The target is a YbaB/EbfC family nucleoid-associated protein from Saccharopolyspora indica.

Target sequence: MNADLPEMTDLLQRMQHQQAEIDRIRRDIDSSLVSGCSRDNEVTATVRGTGRFTEIAIDPEALRRYDARDIGEMVAEAANDALEQLAKTAEQRLTPVLGELG

Starting nanobody, numbered sequentially along the chain: QVQLVESGGGLVQAGDSLRLACAASGIVNRILDMGWFRQAPGKEREYIARINGRDGSTYYADSVKGRYTISRDNAKNTAYLQMNSLKPEDTANYYCAANRVVFTDTGPSDFDYWGQGTQVTVSS

In silico complex, binder last:
């Protein structure tokens, strides 16, 4: 171990700063709402950043045109889109902070 | 998938008012934060206003607070920026921005969708 004390102190401070930023970003994400939609934009799903869905909204016109199986597929599409968007958002927010480790 | 189209820019005189509109299409008229940025030639882009898609709460930069009002028509998926008491310093390209993620404190780096911009020129 060849690091001198000032260099170790500086490294620790940078690691503590990075951890604080990651924690802040995680809290912001956890409190967020993310929406996703079916390919025809007739069903929307809303998910909290924690992964809990809070709303499924269905266009009333879709309920007249499609049977229950079709609506179920559209709900799954919207839910998966919301989860994909949540994953992308988390990556976008965390990447700059993780890149500062280099 | 999301398209943002700004309108309402133009040439006005100092002290005039102008209303910009930003229409969002290609999105399932759901939760959407919408904001406005501006960029004068040779300057950095400035985050000037935002309206929260869930609760309608707003943010304004100090440079425009009290003179600009952001609002939203959810039925049209359109955000508006009412600009009053315009100054030559407000001359800029104005950009609409949006994101399908609604944070409590949406900041300038949180927007994923951008319009092409509309020019506002304020002469003295």
């Amino acid at each position: 171990m060849n690091a001198d004390l000032p260099e170790m102190t500086d490294l620790l401070q940078r690691m503590q700063h990075q951890q604080a930023e990651i924690d802040r970003i995680r809290r912001d994400i956890d409190s967020s709402l993310v929406s996703g939609c079916s390919r025809d934009n007739e069903v929307t799903a809303t998910v909290r950043g924690t992964g809990r869905f809070t709303e499924i909204a269905i266009d009333p016109e879709a309920l007249r045109r499609y049977d229950a199986r079709d609506i179920g597929e559209m709900v799954a599409e919207a839910a998966n889109d919301a989860l994909e968007q949540l994953a992308k958002t988390a990556e976008q927010r965390l990447t700059p902070v993780l890149g500062e480790l280099g | 998938q999301v398209q943002l189209v700004e309108s309402g820019g133009g040439l006005v005189q100092a002290g005039d008012s102008l209303r910009l509109a930003c229409a969002a299409s290609g999105i399932v008229n759901r939760i959407l934060d919408m904001g406005w940025f501006r960029q004068a030639p040779g300057k950095e882009r400035e985050y000037i206003a935002r309206i929260n898609g869930r609760d309608g709460s707003t943010y304004y930069a100090d440079s425009v607070k009290g003179r600009y009002t952001i609002s939203r028509d959810n039925a049209k998926n359109t955000a508006y920026l009412q600009m009053n008491s315009l100054k030559p310093e407000d001359t800029a390209n104005y950009y609409c921005a949006a994101n399908r993620v609604v944070f409590t404190d949406t900041g300038p780096s949180d927007f994923d969708y951008w319009g092409q911009g509309t020019q506002v020129t304020v002469s003295s």

All structures and binding changes here come from computer predictions of the interface, not from measurements.

The first design is R100K+F103E, both in the binder's CDR3. R100 pairs backbones with the target's S35, salt-bridges D81 and hydrogen-bonds Q85, while F103 lies against the target's D28, I29, S32, T89 and R93. When the pair is modeled, the complex is destabilized. No reliable pose emerges, but lysine may not reproduce arginine's bonding, and glutamate probably suits a hydrophobic contact poorly. The starting nanobody stays the baseline.

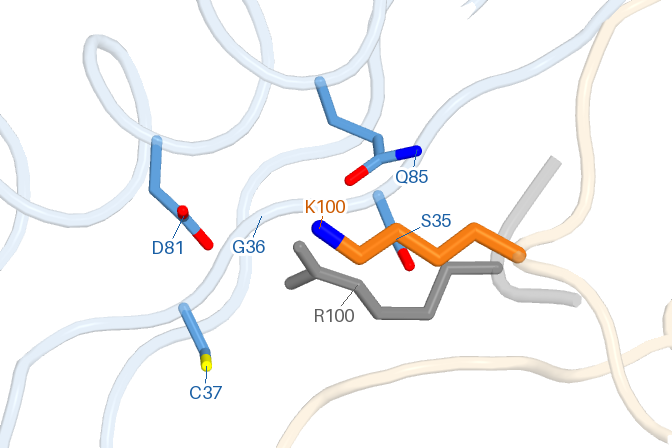
R100K overlaid on the earlier pose near target S35, D81 and Q85, with the old side chain gray, the new one orange and target residues blue. Here and below, any dashes link polar atoms that lie close in one sampled model; the discussion ignores those that don't recur across predictions.

V101S changes a CDR3 valine that rests on the target's V34 and T89. Introduce it and what you get is a decline in predicted binding. The pose is uncertain, though a small polar serine likely leaves that nonpolar spot underfilled.

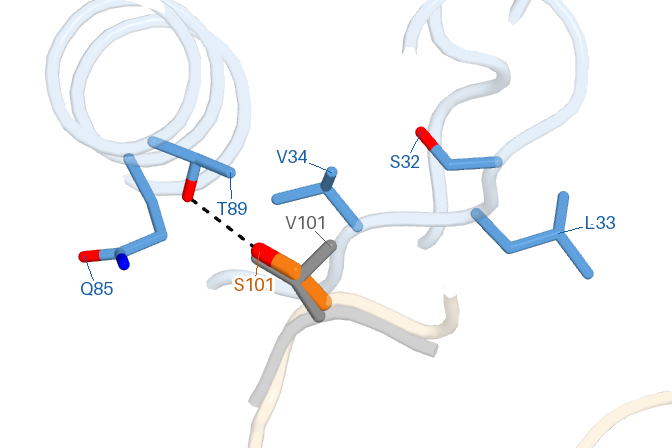
V101S near target V34 and T89.

I31R is in CDR1, where isoleucine only grazes the target's L33 and S35. Here's the takeaway: predicted binding deteriorates. With no dependable pose, I can only guess that a long, charged side chain is hard to accommodate here.

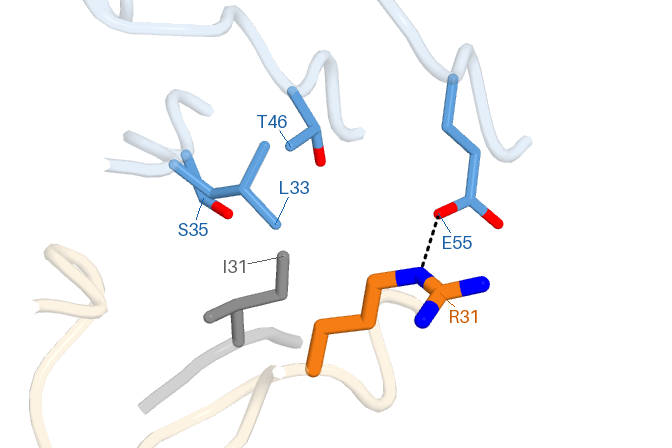
I31R near target L33 and S35.

D112N removes a CDR3 charge in faint contact with the target's Q85 and Q92. Upon this mutation, the modeled complex forms about as readily. The placement is unclear, but the charge seems to matter little. The baseline is unchanged.

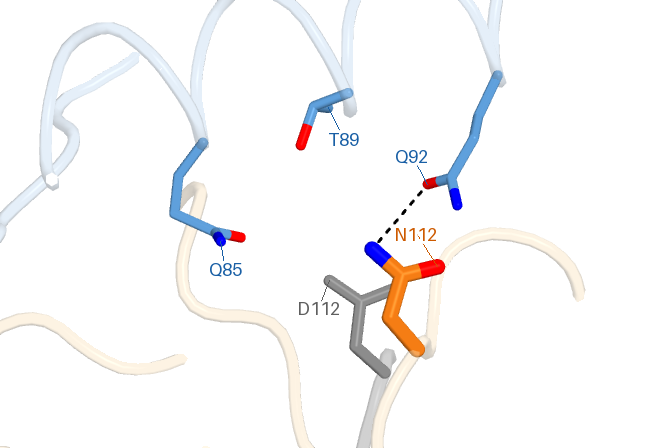
D112N near target Q85 and Q92.

R30Q+R100A replaces two arginines: R30 in CDR1, which brushes the target's T44, and R100, the partner of target D81 and Q85. When this is modeled, the complex is destabilized. The pose is unresolved and the blame can't be split, although alanine cannot make R100's side-chain bonds.

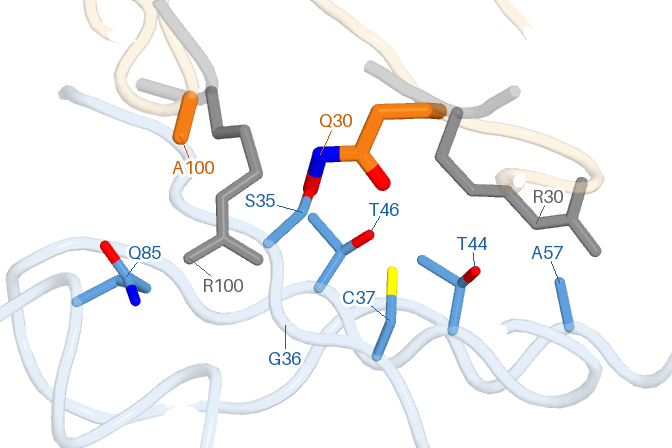
R30Q+R100A near target S35, T44 and Q85.

R30L changes that lightly engaged CDR1 arginine alone. Introduce it and you get a large improvement in predicted binding. Leucine settles against the target's S35 and G36, binder I31 gains a backbone hydrogen bond to target S35, and binder Y113 bonds to target Q85. Glycine leaves the target's strand exposed, and a compact hydrophobic side chain probably covers it well. This becomes the baseline.

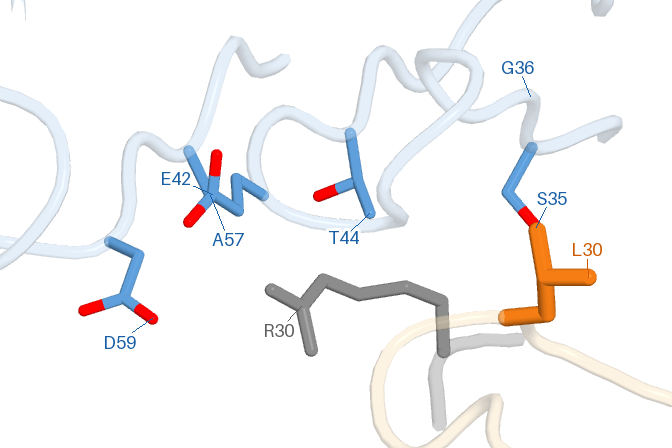
R30L near target S35, G36 and T44.

L30S+V101W shrinks the leucine on target S35 and G36 and enlarges the valine on target V34 and T89. The takeaway is that predicted binding deteriorates sharply. There is no trustworthy pose. Serine may give up the leucine's packing, and tryptophan may be too big for the valine's place.

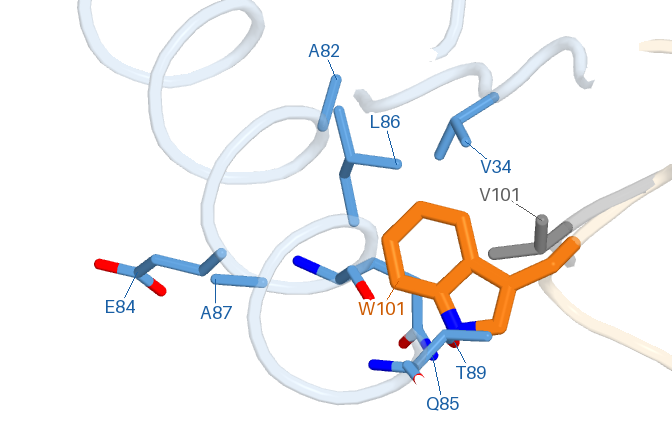
V101W overlaid on the earlier pose near target V34, Q85 and T89.

N29E+L30K puts two charges into CDR1, where N29 skims the target's T44 and L30 covers S35 and G36. Upon these mutations, the modeled complex forms far less readily. The geometry is uncertain, but losing the leucine is a plausible cause.

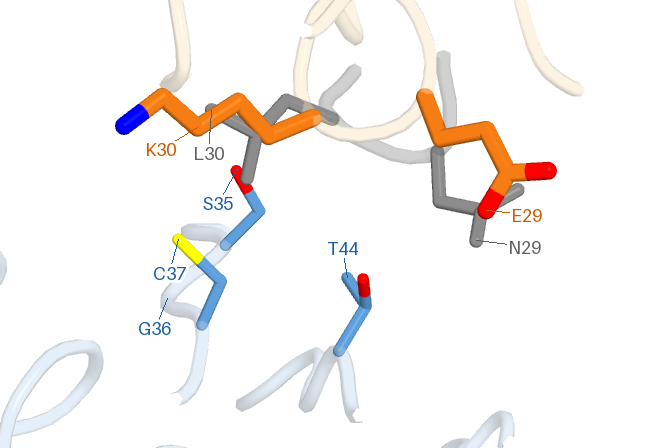
N29E+L30K near target S35, G36 and T44.

V101H+F103W enlarges two CDR3 residues, the valine on target V34 and T89 and the phenylalanine reaching target I29 and R93. When it is modeled, the complex is strongly destabilized. Crowding between the target's helices is a reasonable guess, with no firm pose to confirm it.

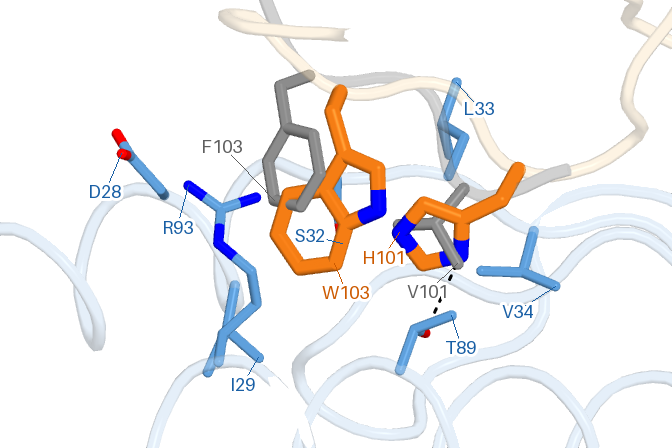
V101H+F103W near target I29, V34, T89 and R93.

N29K+T104E alters two marginal contacts, CDR1's N29 with target T44 and CDR3's T104 with target S31. Introduce both and predicted binding improves. K29 now packs against target T44, binder L30 extends to target C37, and E104 has no consistent partner. The lysine's reach may help, though it isn't tested alone. Both mutations join the baseline.

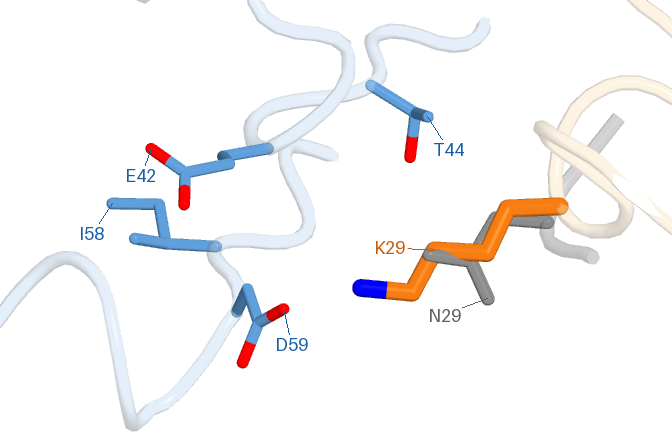
N29K near target E42, T44 and D59.

N99A+G107L changes two CDR3 residues with no lasting target contact. Here's the takeaway: predicted binding improves. L107 lies against the target's R93, binder K29 picks up target A57, and A99 still has no steady partner. Leucine plausibly covers the nonpolar stem of that arginine, although A99 could contribute by shaping the loop. This is the new baseline.

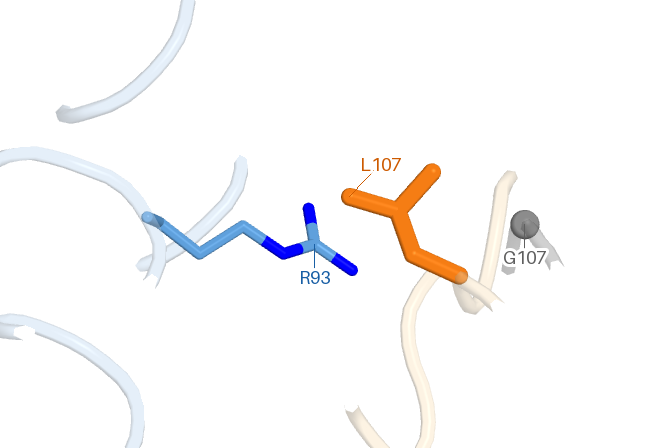
G107L beside target R93.

F103L+T106M swaps the CDR3 ring on target D28, I29, S32, T89 and R93, plus a threonine at the fringe of R93. Upon these mutations, the modeled complex forms more readily. L103 keeps the same partners and M106 remains peripheral. The gains appear nearby: binder V101 packs on target Q85, the backbone of binder E104 bonds to target D28, and binder D105 salt-bridges target R24. Perhaps the smaller leucine lets the loop sit closer, but the credit belongs to the pair. Both are carried forward.

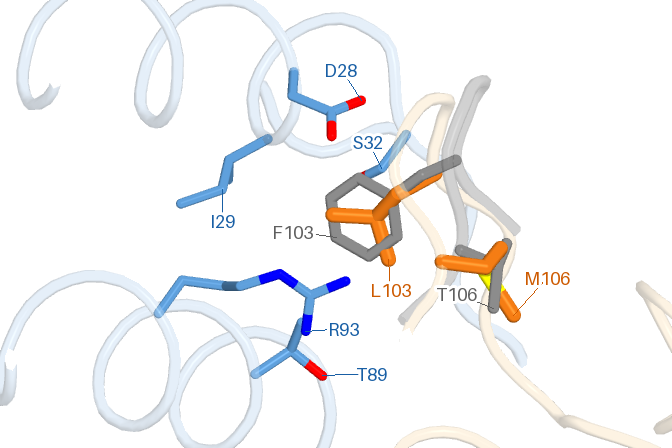
F103L+T106M near target D28, I29, T89 and R93.

L30H+M106Q makes two side chains polar, L30 on the target's S35, G36 and C37, and M106 at the edge of target R93. When this is modeled, the complex is strongly destabilized. Both new residues keep the old contacts, so those don't explain the drop. Elsewhere, binder K29 leaves target A57 and trades its baseline salt bridge with E55 for one with D59, and binder R54 loses target L33. That suggests the neighboring loops shift.

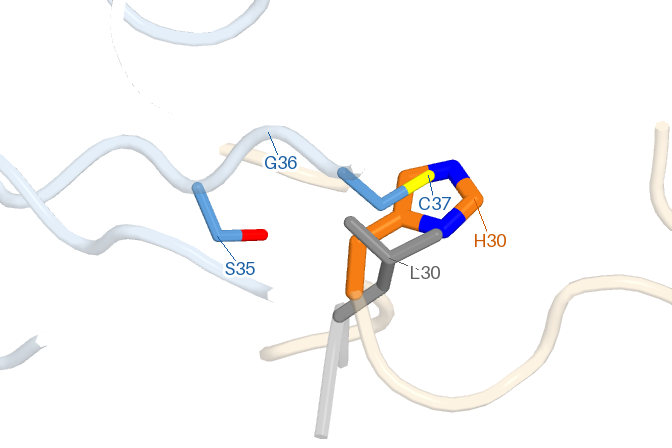
L30H near target S35, G36 and C37.

L30R+R100L exchanges the leucine on target S35 to C37 and the arginine on target D81 and Q85. Introduce it and you get a steep decline in predicted binding. R30 takes over the salt bridge to target D81, while L100 keeps only its backbone bonds to target S35. Binder I27 gains target C37, but binder K29 loses target T44, E55 and A57. Moving the salt bridge to CDR1 seems to pull that loop out of place.

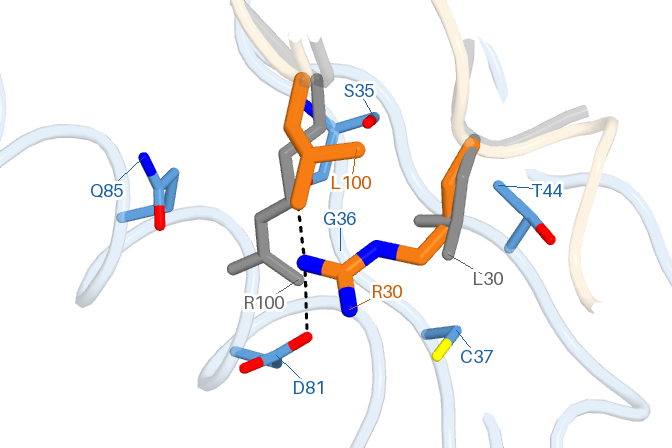
L30R+R100L near target S35, C37, D81 and Q85.

R54S+R100D replaces the CDR2 arginine lying on target L33 and reverses the charge facing target D81. The takeaway is that predicted binding deteriorates badly. S54 hardly reaches target L33. D100 hydrogen-bonds target S35 but loses D81 and Q85, and binder V101 also comes off Q85. An acid probably suits the vicinity of D81 poorly, and the lost CDR2 packing may add to the cost.

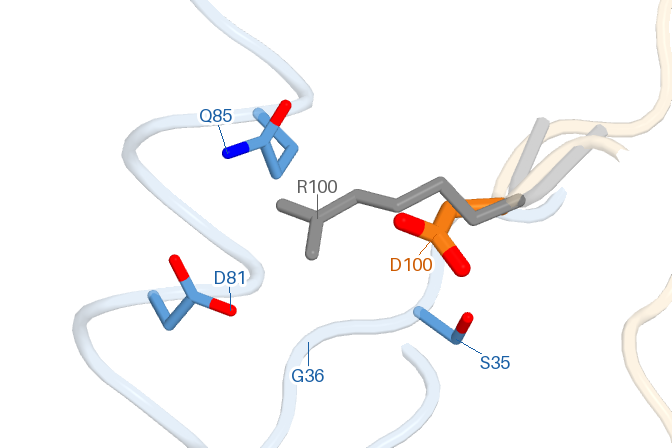
R100D near target S35, D81 and Q85.

L30A+R100I trims the leucine on target S35 to C37 and makes the partner of target D81 nonpolar. Upon these mutations, the modeled complex forms less readily. A30 keeps only its backbone bond to target S35, and I100 packs on target Q85 without the salt bridge or the hydrogen bond to Q85. CDR3 also loosens, with binder V101, L103 and D105 losing target Q85, I29 and D28 respectively. Backbone bonds alone appear unable to make up for the side chains.

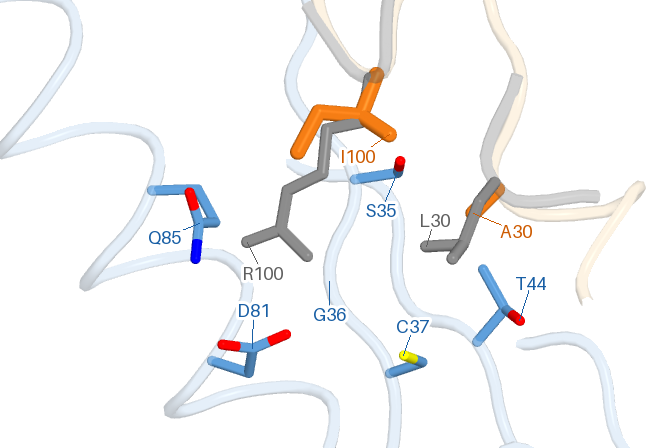
L30A+R100I near target S35, G36, D81 and Q85.

L30R+R100I changes the same two residues, again starting from leucine on the target's strand and arginine on its D81. When it is modeled, the complex is strongly destabilized. R30 bridges to target D81 and I100 packs on target Q85, but binder K29 loses target T44, E55 and A57. Only position 30 differs from the previous design, so arginine looks costlier than alanine there despite its salt bridge.

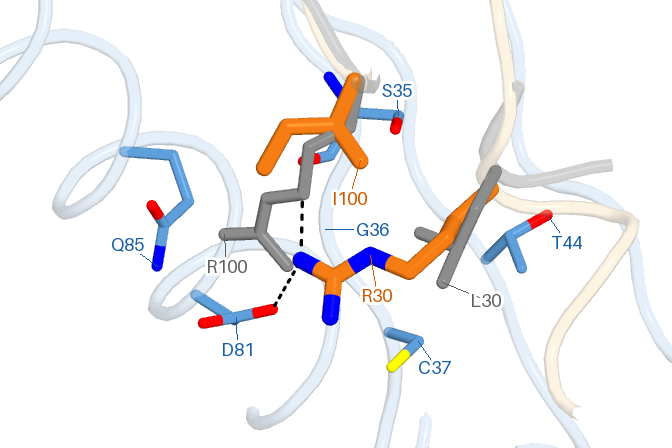
L30R+R100I near target C37, T44, D81 and Q85.

L30R+D105E changes the strand-covering leucine and lengthens the CDR3 aspartate, which salt-bridges target R24 and makes backbone bonds to target D28 and R93. Introduce the pair and predicted binding falls sharply. R30 reaches target D81 but gives up the packing on S35 to C37, and binder K29 loses target E55 and A57. E105 loses target R24 and the bond to D28 while staying near D28's negative charge. Both sites probably pay a price.

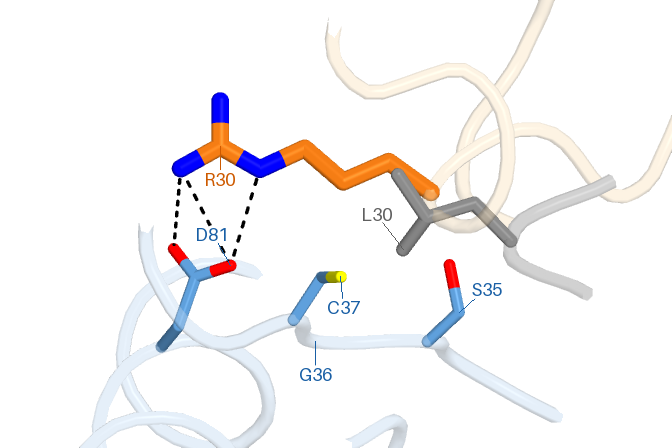
L30R near target S35, G36, C37 and D81.

R100Y+D105F puts aromatic rings in place of the CDR3 residues that salt-bridge target D81 and R24. Here's the takeaway: predicted binding deteriorates severely. No credible pose is found, but neither ring can supply the missing charge.

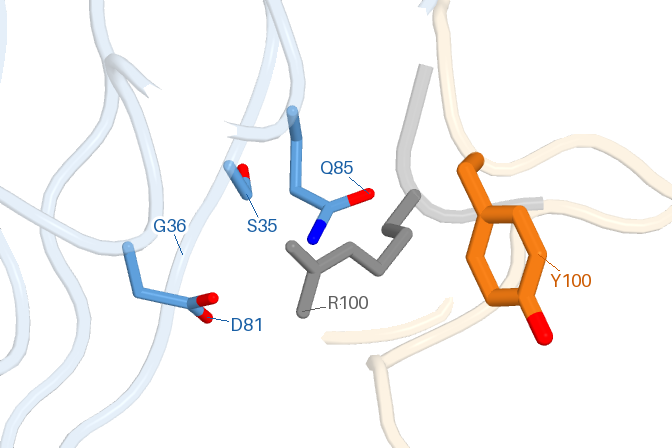
R100Y near target S35, D81 and Q85.

The best design overall is the baseline carrying N29K+R30L+N99A+F103L+T104E+T106M+G107L. It is predicted to bind far better than the start, with a confidently modeled interface.

Final sequence: QVQLVESGGGLVQAGDSLRLACAASGIVKLILDMGWFRQAPGKEREYIARINGRDGSTYYADSVKGRYTISRDNAKNTAYLQMNSLKPEDTANYYCAAARVVLEDMLPSDFDYWGQGTQVTVSS

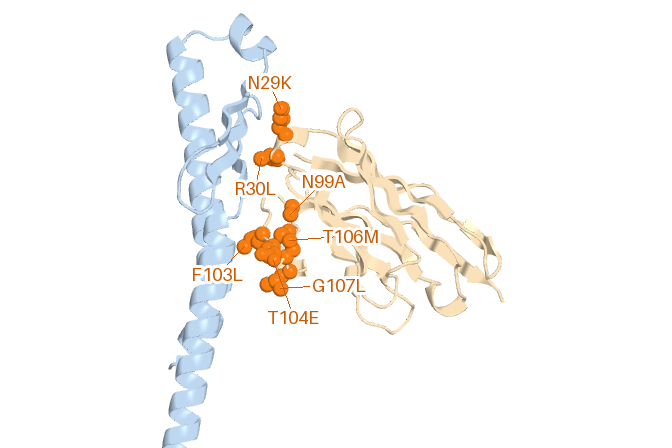
The final complex, with the target pale blue, the binder pale orange and side chains that differ from the start as orange spheres.

For this target, the predictions favor a binder that pairs its backbone with the L33 to S35 strand, here through binder positions 100 and 102, and covers the surrounding surface with moderately sized hydrophobic side chains. That means leucine at 30 over target S35 to C37, the only improvement isolated to one mutation, and valine at 101 on target V34. Leucines at 103, against target I29 and T89, and at 107, against target R93, also belong to improved designs.

Around that packing, the favored charges complement the target: binder K29 with E55, R100 with D81, D105 with R24 and D110 with R93. Every design replacing R100 is predicted to bind worse, although each carries a second mutation. The predictions argue against polar, charged or tiny side chains at 30, serine or bulky rings at 101, arginine at 31, and any new salt bridge that costs the neighboring residues their contacts.